Student: How does an antibody grip a largely helical surface that mixes small residues, greasy side chains and charges? The target is a tail fiber assembly protein from the pseudomallei group.

Target sequence: MITNEQLTFCVQQLYPGTANGQDYWIGHAVDANGNQRAPAAIFRWGRTDLRPPAPSEIGPLWAQYERAFNSMKADRAARNRREALLKAADAAVGRAADAGMDPTPFRKYRQALRDITAQSGYPMSIDWPEEPTI

Starting Fv: VH: QVQLVQSGAEVKKPGSSVKVSCKASGYTIKGYPSHWVRQAPGQGLEWIGYILLKLSVTEYNQNFKDKATITADESTNTAYMELSSLRSEDTAFYFCARMRHGFAYWGQGTTVTVSS VL: DIQLTQSPSSLSASVGDRVTMSCKSSQSIYHEVSGGDFLAWYQQKPGKAPKLLIYWASKLQSGVPSRFSGSGSGTDFTLTISSLQPEDIATYYCHQYNRAPTFGGGTKLEIK

Predicted complex (target, then binder):
Amino acid sequence: MITNEQLTFCVQQLYPGTANGQDYWIGHAVDANGNQRAPAAIFRWGRTDLRPPAPSEIGPLWAQYERAFNSMKADRAARNRREALLKAADAAVGRAADAGMDPTPFRKYRQALRDITAQSGYPMSIDWPEEPTI
Amino acid sequence: QVQLVQSGAEVKKPGSSVKVSCKASGYTIKGYPSHWVRQAPGQGLEWIGYILLKLSVTEYNQNFKDKATITADESTNTAYMELSSLRSEDTAFYFCARMRHGFAYWGQGTTVTVSS
Amino acid sequence: DIQLTQSPSSLSASVGDRVTMSCKSSQSIYHEVSGGDFLAWYQQKPGKAPKLLIYWASKLQSGVPSRFSGSGSGTDFTLTISSLQPEDIATYYCHQYNRAPTFGGGTKLEIK
Repeated sequence: MITNEQLTFCVQQLYPGTANGQDYWIGHAVDANGNQRAPAAIFRWGRTDLRPPAPSEIGPLWAQYERAFNSMKADRAARNRREALLKAADAAVGRAADAGMDPTPFRKYRQALRDITAQSGYPMSIDWPEEPTI
Repeated sequence: QVQLVQSGAEVKKPGSSVKVSCKASGYTIKGYPSHWVRQAPGQGLEWIGYILLKLSVTEYNQNFKDKATITADESTNTAYMELSSLRSEDTAFYFCARMRHGFAYWGQGTTVTVSS
Repeated sequence: DIQLTQSPSSLSASVGDRVTMSCKSSQSIYHEVSGGDFLAWYQQKPGKAPKLLIYWASKLQSGVPSRFSGSGSGTDFTLTISSLQPEDIATYYCHQYNRAPTFGGGTKLEIK
């Protein structure tokens, strides 16, 4: 099922510089749990100077970019998670040092976090380092 | 009209590197994935990877992660593939391609020959 | 990875014959968003780049003679040449682009 973000990206490839919520409005139906139930669609088109894309144009266009878009999203998500984990690890190294404890496990953990981008499965499959226990 | 023109044939010694270029015309490469495909002599086709500058994505076939480096230069509208630590097994035709419906557009191919 | 198995590996036929060749995928290559199977067929002559013949399993690429056709769905696909011409001597590859691109091993077509 195409998502709002994926459909927005496709429209922006046809019409660079346009935005969801400004030039067009994209949404999808949800189920009782709030999960996406139907493919995203354009429910309002605000650019009278542009032709709305036909639904039949979207699939072929998305196919050209799908792999790259999904890889980019996975990379961004991984980097965001790494940033949060590195901040927590930095604090743990500081606490271990202040307590006179050996910080080496947390320093190794930080290096493994920095190195996730070198993993062979990155960004689609990541072996996240386990956080040390104290 | 979309056209992909590759750099000329290369003869290289084992252990060296080679950089193959693919100049695009009729479109701007920043907005489209540039793929690379290999064909060893008498063999089939093997996908190497692609770059898409617009999304800052490079993806490789696992068999080529330690062999190939794919880059692109927006200012010259040219994609590149560099092969490192060349061995005789790297002797092949190398093609760049652009996907639309499958690979609709191909470069003419570049022969890389690795011999002592 | 999705494996593509082409058969036969080589094929000999006479001018005017109806020729068929098979491509089987290890799993479905149906692309939900496009509503079709992401399978392509290529013709390749020695020393040349592959030429796209068929995309979406059955759609004829612009400029390709109408004697070429593709069929099948799910995991089983066929390329057909309705009346073989001398210029059709080539190797034919199938290719899936639903996931990381993979190619079949090829079918070498020769004229008797």

Tutor: It must cover nonpolar patches without crowding them, while giving buried polar groups partners. Every structure and binding change here is a computed prediction, not an observation. H: and L: mark the antibody's heavy and light chains, target residues have no prefix, and numbering is sequential along each chain. Each design builds on the best so far, the incumbent.

Student: What happens with H:P33F and L:F38M?

Tutor: The design is predicted to bind far better and becomes the incumbent. In CDR-H1, proline touches only Y65, whereas phenylalanine spans Q64, Y65 and A68. The CDR-L1 methionine keeps the contact with A63, which L:H31 and L:W56 now also touch. H:Y50 and L:S34 lose hydrogen bonds to the target backbone, and H:L52 leaves A68. Broader burial by the ring may outweigh those losses, though neither mutation is tested alone.

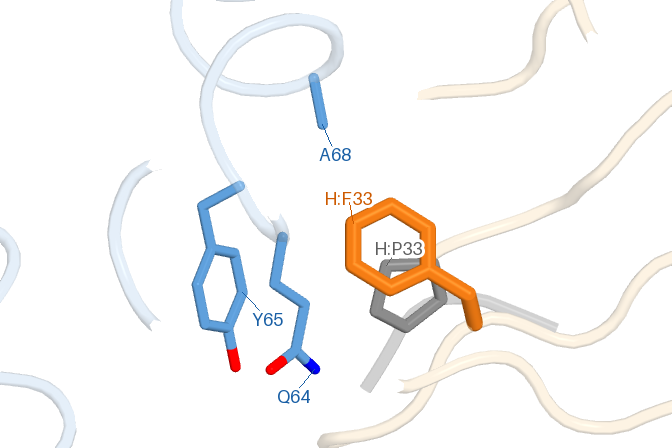
H:P33F beside Q64, Y65 and A68, with the old side chain gray, the new one orange and target residues blue. In every panel, a dashed line is a polar contact in that particular model; the text follows the consensus of the predictions, so the two can differ.

Student: And H:Y50M with L:H31V?

Tutor: That ranks far worse, with no reliable bound structure. H:Y50 only grazes R67 and A68, but L:H31 rests against A63 and hydrogen-bonds to E66. Valine's side chain cannot make that bond, which may contribute.

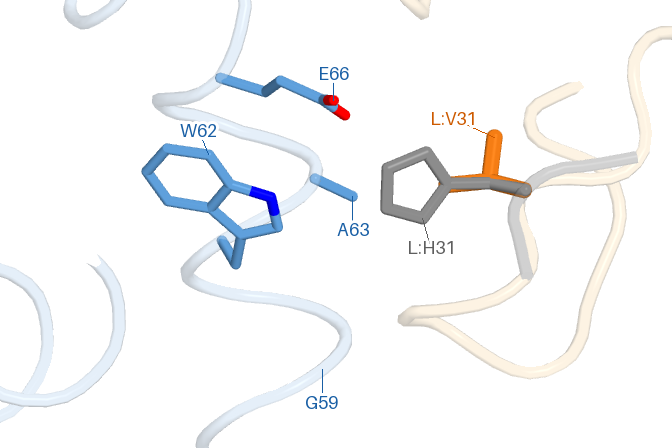
L:H31V overlaid on the incumbent's pose, near W62, A63 and E66.

Student: What about H:G31N and L:V33L?

Tutor: They rank about level with the incumbent, which stays. H:G31 bonds to Y65 through its backbone, and asparagine does likewise. Leucine keeps valine's contacts with I2 and W62 and adds G59, without a net gain for the pair.

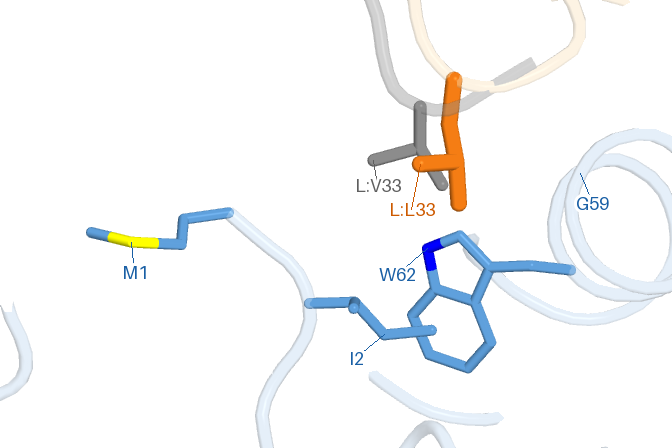
L:V33L beside I2, G59 and W62.

Student: How do H:L52F and H:E59N fare in CDR-H2?

Tutor: They are predicted to destabilize the complex greatly, leaving its arrangement uncertain. H:L52 lies against Y65, and H:E59 forms a salt bridge with R67. Neutral asparagine gives up that charge pairing, and phenylalanine may crowd Y65.

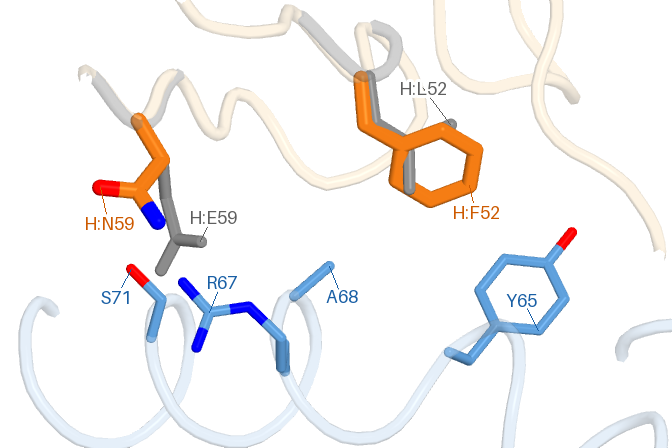
H:L52F and H:E59N overlaid on the incumbent's pose, near Y65 and R67.

Student: And L:S34D with L:W56N?

Tutor: This design underperforms badly in silico and finds no convincing placement. L:S34 sits against G59, while L:W56 in CDR-L2 covers P60 and A63. Asparagine offers much less nonpolar surface than tryptophan, and aspartate may bring an unpaired charge against the helix.

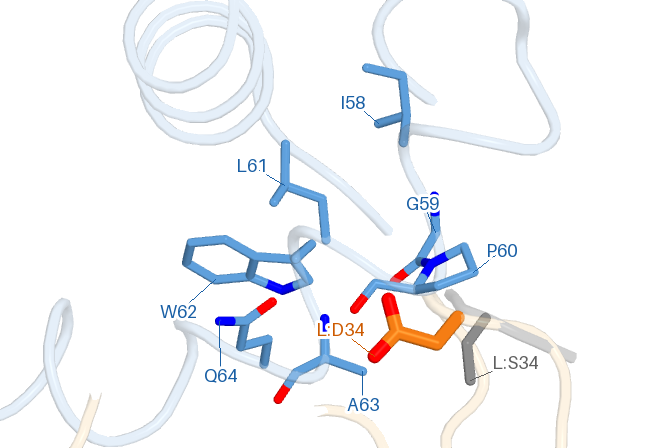
L:S34D overlaid on the incumbent's pose, near G59, P60 and A63.

Student: Suppose L:S34D comes with H:Y50L instead?

Tutor: It again ranks far worse, without a dependable pose. Aspartate beside G59 is the shared suspect, but removing the tyrosine near R67 and A68 could also matter.

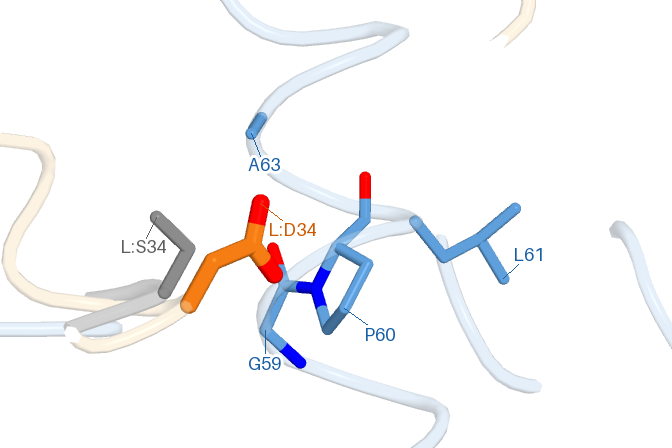
L:S34D superimposed on the incumbent, beside G59, P60, L61 and A63.

Student: What do H:F33M and H:L55F do?

Tutor: Predicted binding is far worse, and the new contacts are uncertain. Methionine replaces the ring lying across Q64, Y65 and A68. H:L55 nestles among F9, A68 and M72, where a larger, rigid phenylalanine may fit poorly despite being hydrophobic.

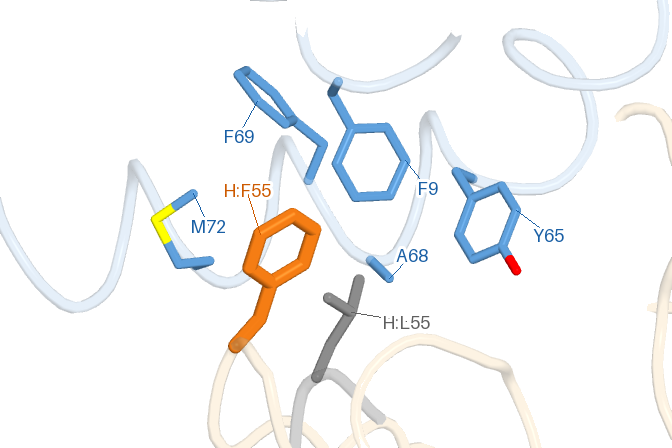
H:L55F among F9, A68, F69 and M72.

Student: How about H:R100D with L:V33Y?

Tutor: This design ranks better, and both mutations carry forward. Tyrosine retains valine's contacts with I2 and W62 and reaches I58 and G59, plausibly covering more nonpolar surface. In CDR-H3, aspartate only brushes Q64, as arginine does, although the charge reversal could act at a distance. H:K54 also gains a hydrogen bond to Y65, so the credit cannot be assigned.

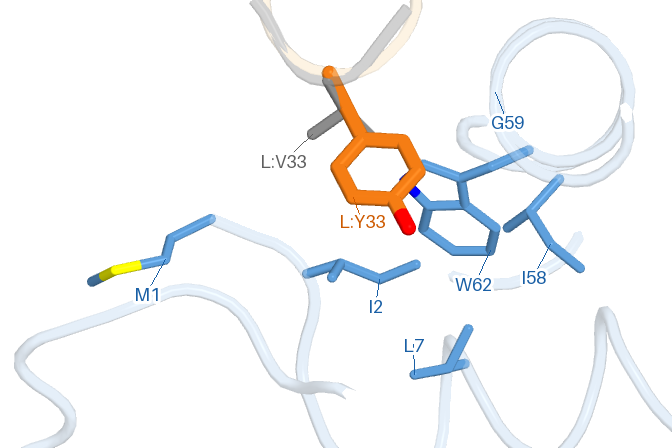
L:V33Y beside I2, I58, G59 and W62.

Student: And L:S34H with L:Y97M?

Tutor: They rank far below the new incumbent, with no trustworthy pose. Histidine may be too bulky where serine meets G59. L:Y97 in CDR-L3 has no steady target contact, so the interface says little about its role.

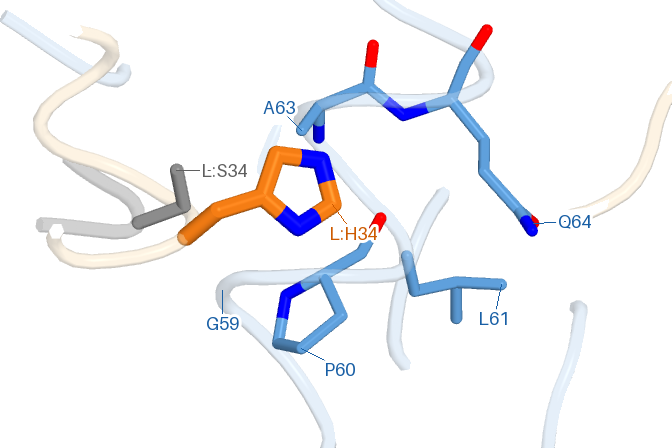
L:S34H overlaid on the incumbent's pose, near G59, P60 and A63.

Student: What follows from H:K54E and H:L55I?

Tutor: The pair is predicted to destabilize the complex severely, and no clear binding mode emerges. Lysine hydrogen-bonds to Q13 and Y65; glutamate reverses its charge and lacks its donor group. Isoleucine branches closer to the backbone than leucine, perhaps spoiling the fit against F9, A68, F69 and M72.

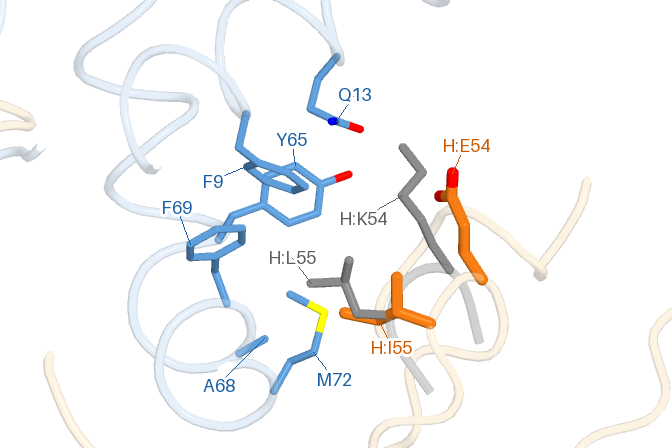
H:K54E and H:L55I overlaid on the incumbent's pose, near F9, Q13, Y65 and M72.

Student: And H:D100V with L:Y33H?

Tutor: That is predicted to bind worse. Valine gains a backbone hydrogen bond to Q64, but histidine touches M1 and W62, giving up I2, I58 and G59. The bonds from H:K54 to Y65 and H:Q62 to S120 disappear, as does L:S34's contact with G59. The smaller, more polar ring may suit this patch less well.

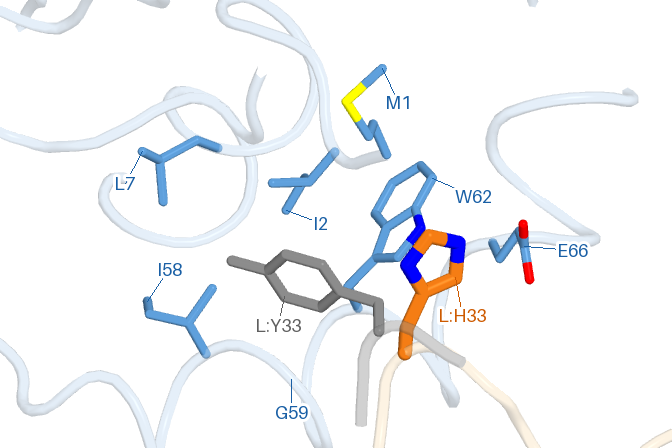
L:Y33H beside M1, I2, I58 and W62.

Student: What about H:Y50N and H:L52I?

Tutor: They underperform heavily in silico, leaving the pose unresolved. Isoleucine may disturb leucine's fit against Y65. The faint contacts of H:Y50 explain little, though its ring might support neighboring loops.

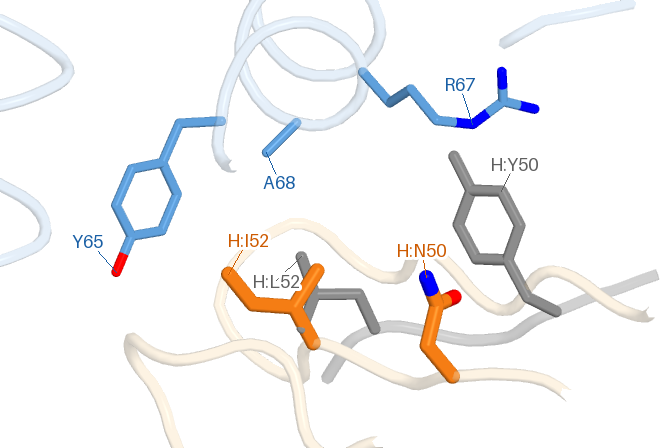
H:Y50N and H:L52I beside Y65, R67 and A68.

Student: How does H:E59G with L:S34A compare?

Tutor: It ranks far worse and cannot be placed with confidence. Alanine is a modest change beside G59, whereas glycine removes both the packing and the salt bridge with R67. That seems the likelier cause, but it is not isolated.

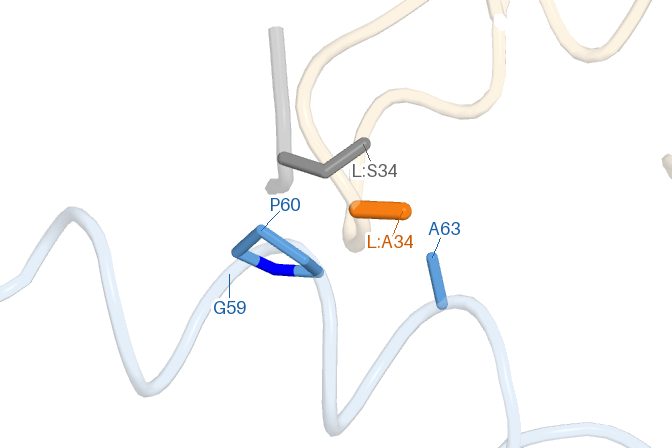
L:S34A overlaid on the incumbent's pose, near G59, P60 and A63.

Student: And H:F33L with H:H101N?

Tutor: Predicted binding is essentially unchanged, so the incumbent stays. Leucine keeps Y65 but loses Q64 and A68. Asparagine, replacing a histidine with no steady contact, bonds to Q64 through both backbone and side chain. Elsewhere, H:G31 gains a backbone bond to Q13, while H:K54 loses Y65, H:L55 loses A68 and H:Q62 loses S120. Gains and losses may cancel.

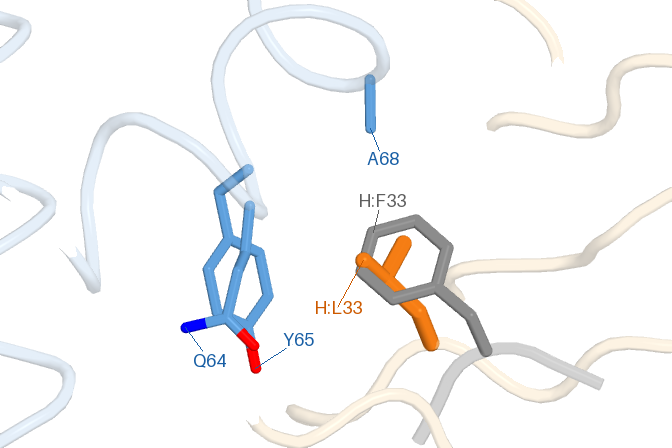
H:F33L beside Q64, Y65 and A68.

Student: What happens with H:L55F and L:Y33K?

Tutor: The design is predicted to bind far worse, with no settled geometry. Phenylalanine may again crowd leucine's place among F9, A68, F69 and M72, while lysine puts a charge where tyrosine covers I2, I58 and W62.

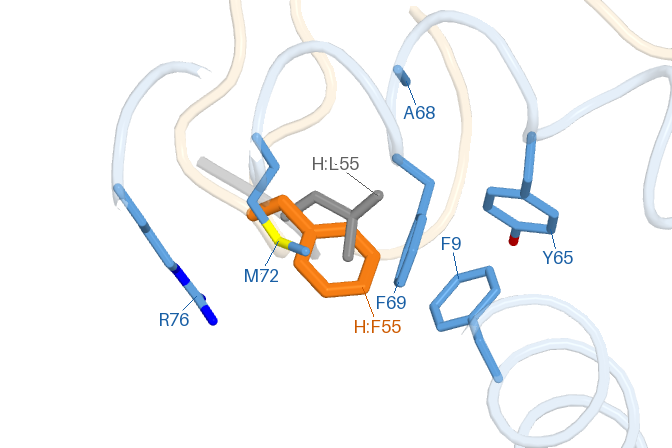
H:L55F overlaid on the incumbent's pose, near F9, F69 and M72.

Student: And H:Y50S with L:R99Q?

Tutor: It ranks far worse and lacks a credible pose. H:Y50 skims R67 and A68, and L:R99 scarcely reaches R67, so direct contacts do not explain the drop.

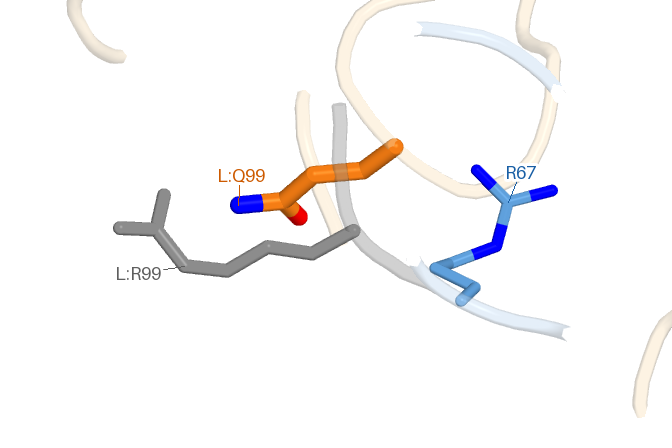
L:R99Q beside R67.

Student: Which design comes out best overall?

Tutor: The one carrying H:P33F, H:R100D, L:V33Y and L:F38M. It far outperforms the start in silico, with moderate confidence in its predicted interface.

Final Fv: VH: QVQLVQSGAEVKKPGSSVKVSCKASGYTIKGYFSHWVRQAPGQGLEWIGYILLKLSVTEYNQNFKDKATITADESTNTAYMELSSLRSEDTAFYFCARMDHGFAYWGQGTTVTVSS VL: DIQLTQSPSSLSASVGDRVTMSCKSSQSIYHEYSGGDMLAWYQQKPGKAPKLLIYWASKLQSGVPSRFSGSGSGTDFTLTISSLQPEDIATYYCHQYNRAPTFGGGTKLEIK

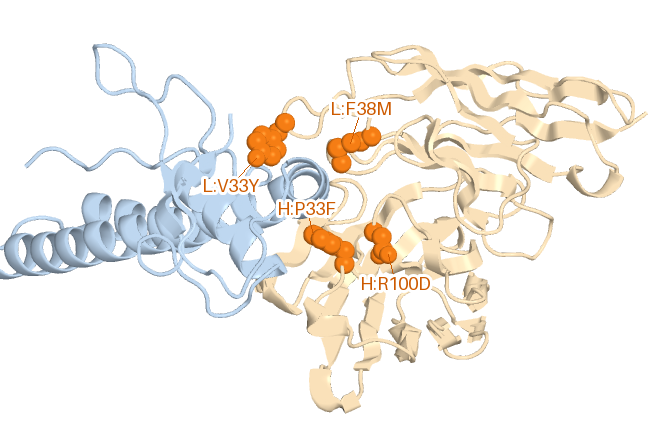
The whole final complex, with the target pale blue, the antibody pale orange and side chains that differ from the start as orange spheres.

Student: So what does this target want from a binder?

Tutor: The predictions favor broad rings at two patches: H:F33 over Q64, Y65 and A68, and L:Y33 over I2, I58, G59 and W62. Leucine at the first position holds level when accompanied by H:H101N. Aliphatic H:L52, H:L55 and H:V57 cover the surface around Y65, A68 and M72, while L:M38 meets A63, L:W56 meets P60 and small L:S34 sits against G59.

They also favor matched polar partners: acidic H:E59 for R67, the donor H:K54 for Q13 and Y65, L:H31 for E66, and framework H:Q62 and H:K65 for the backbone around S120.

They disfavor designs that remove the R67 salt bridge, reverse H:K54's charge, reshape H:L52 or H:L55, put histidine or lysine in place of L:Y33, or replace L:S34 or even the lightly touching H:Y50. Because the mutations come in pairs, each of those warnings about a single position remains an inference.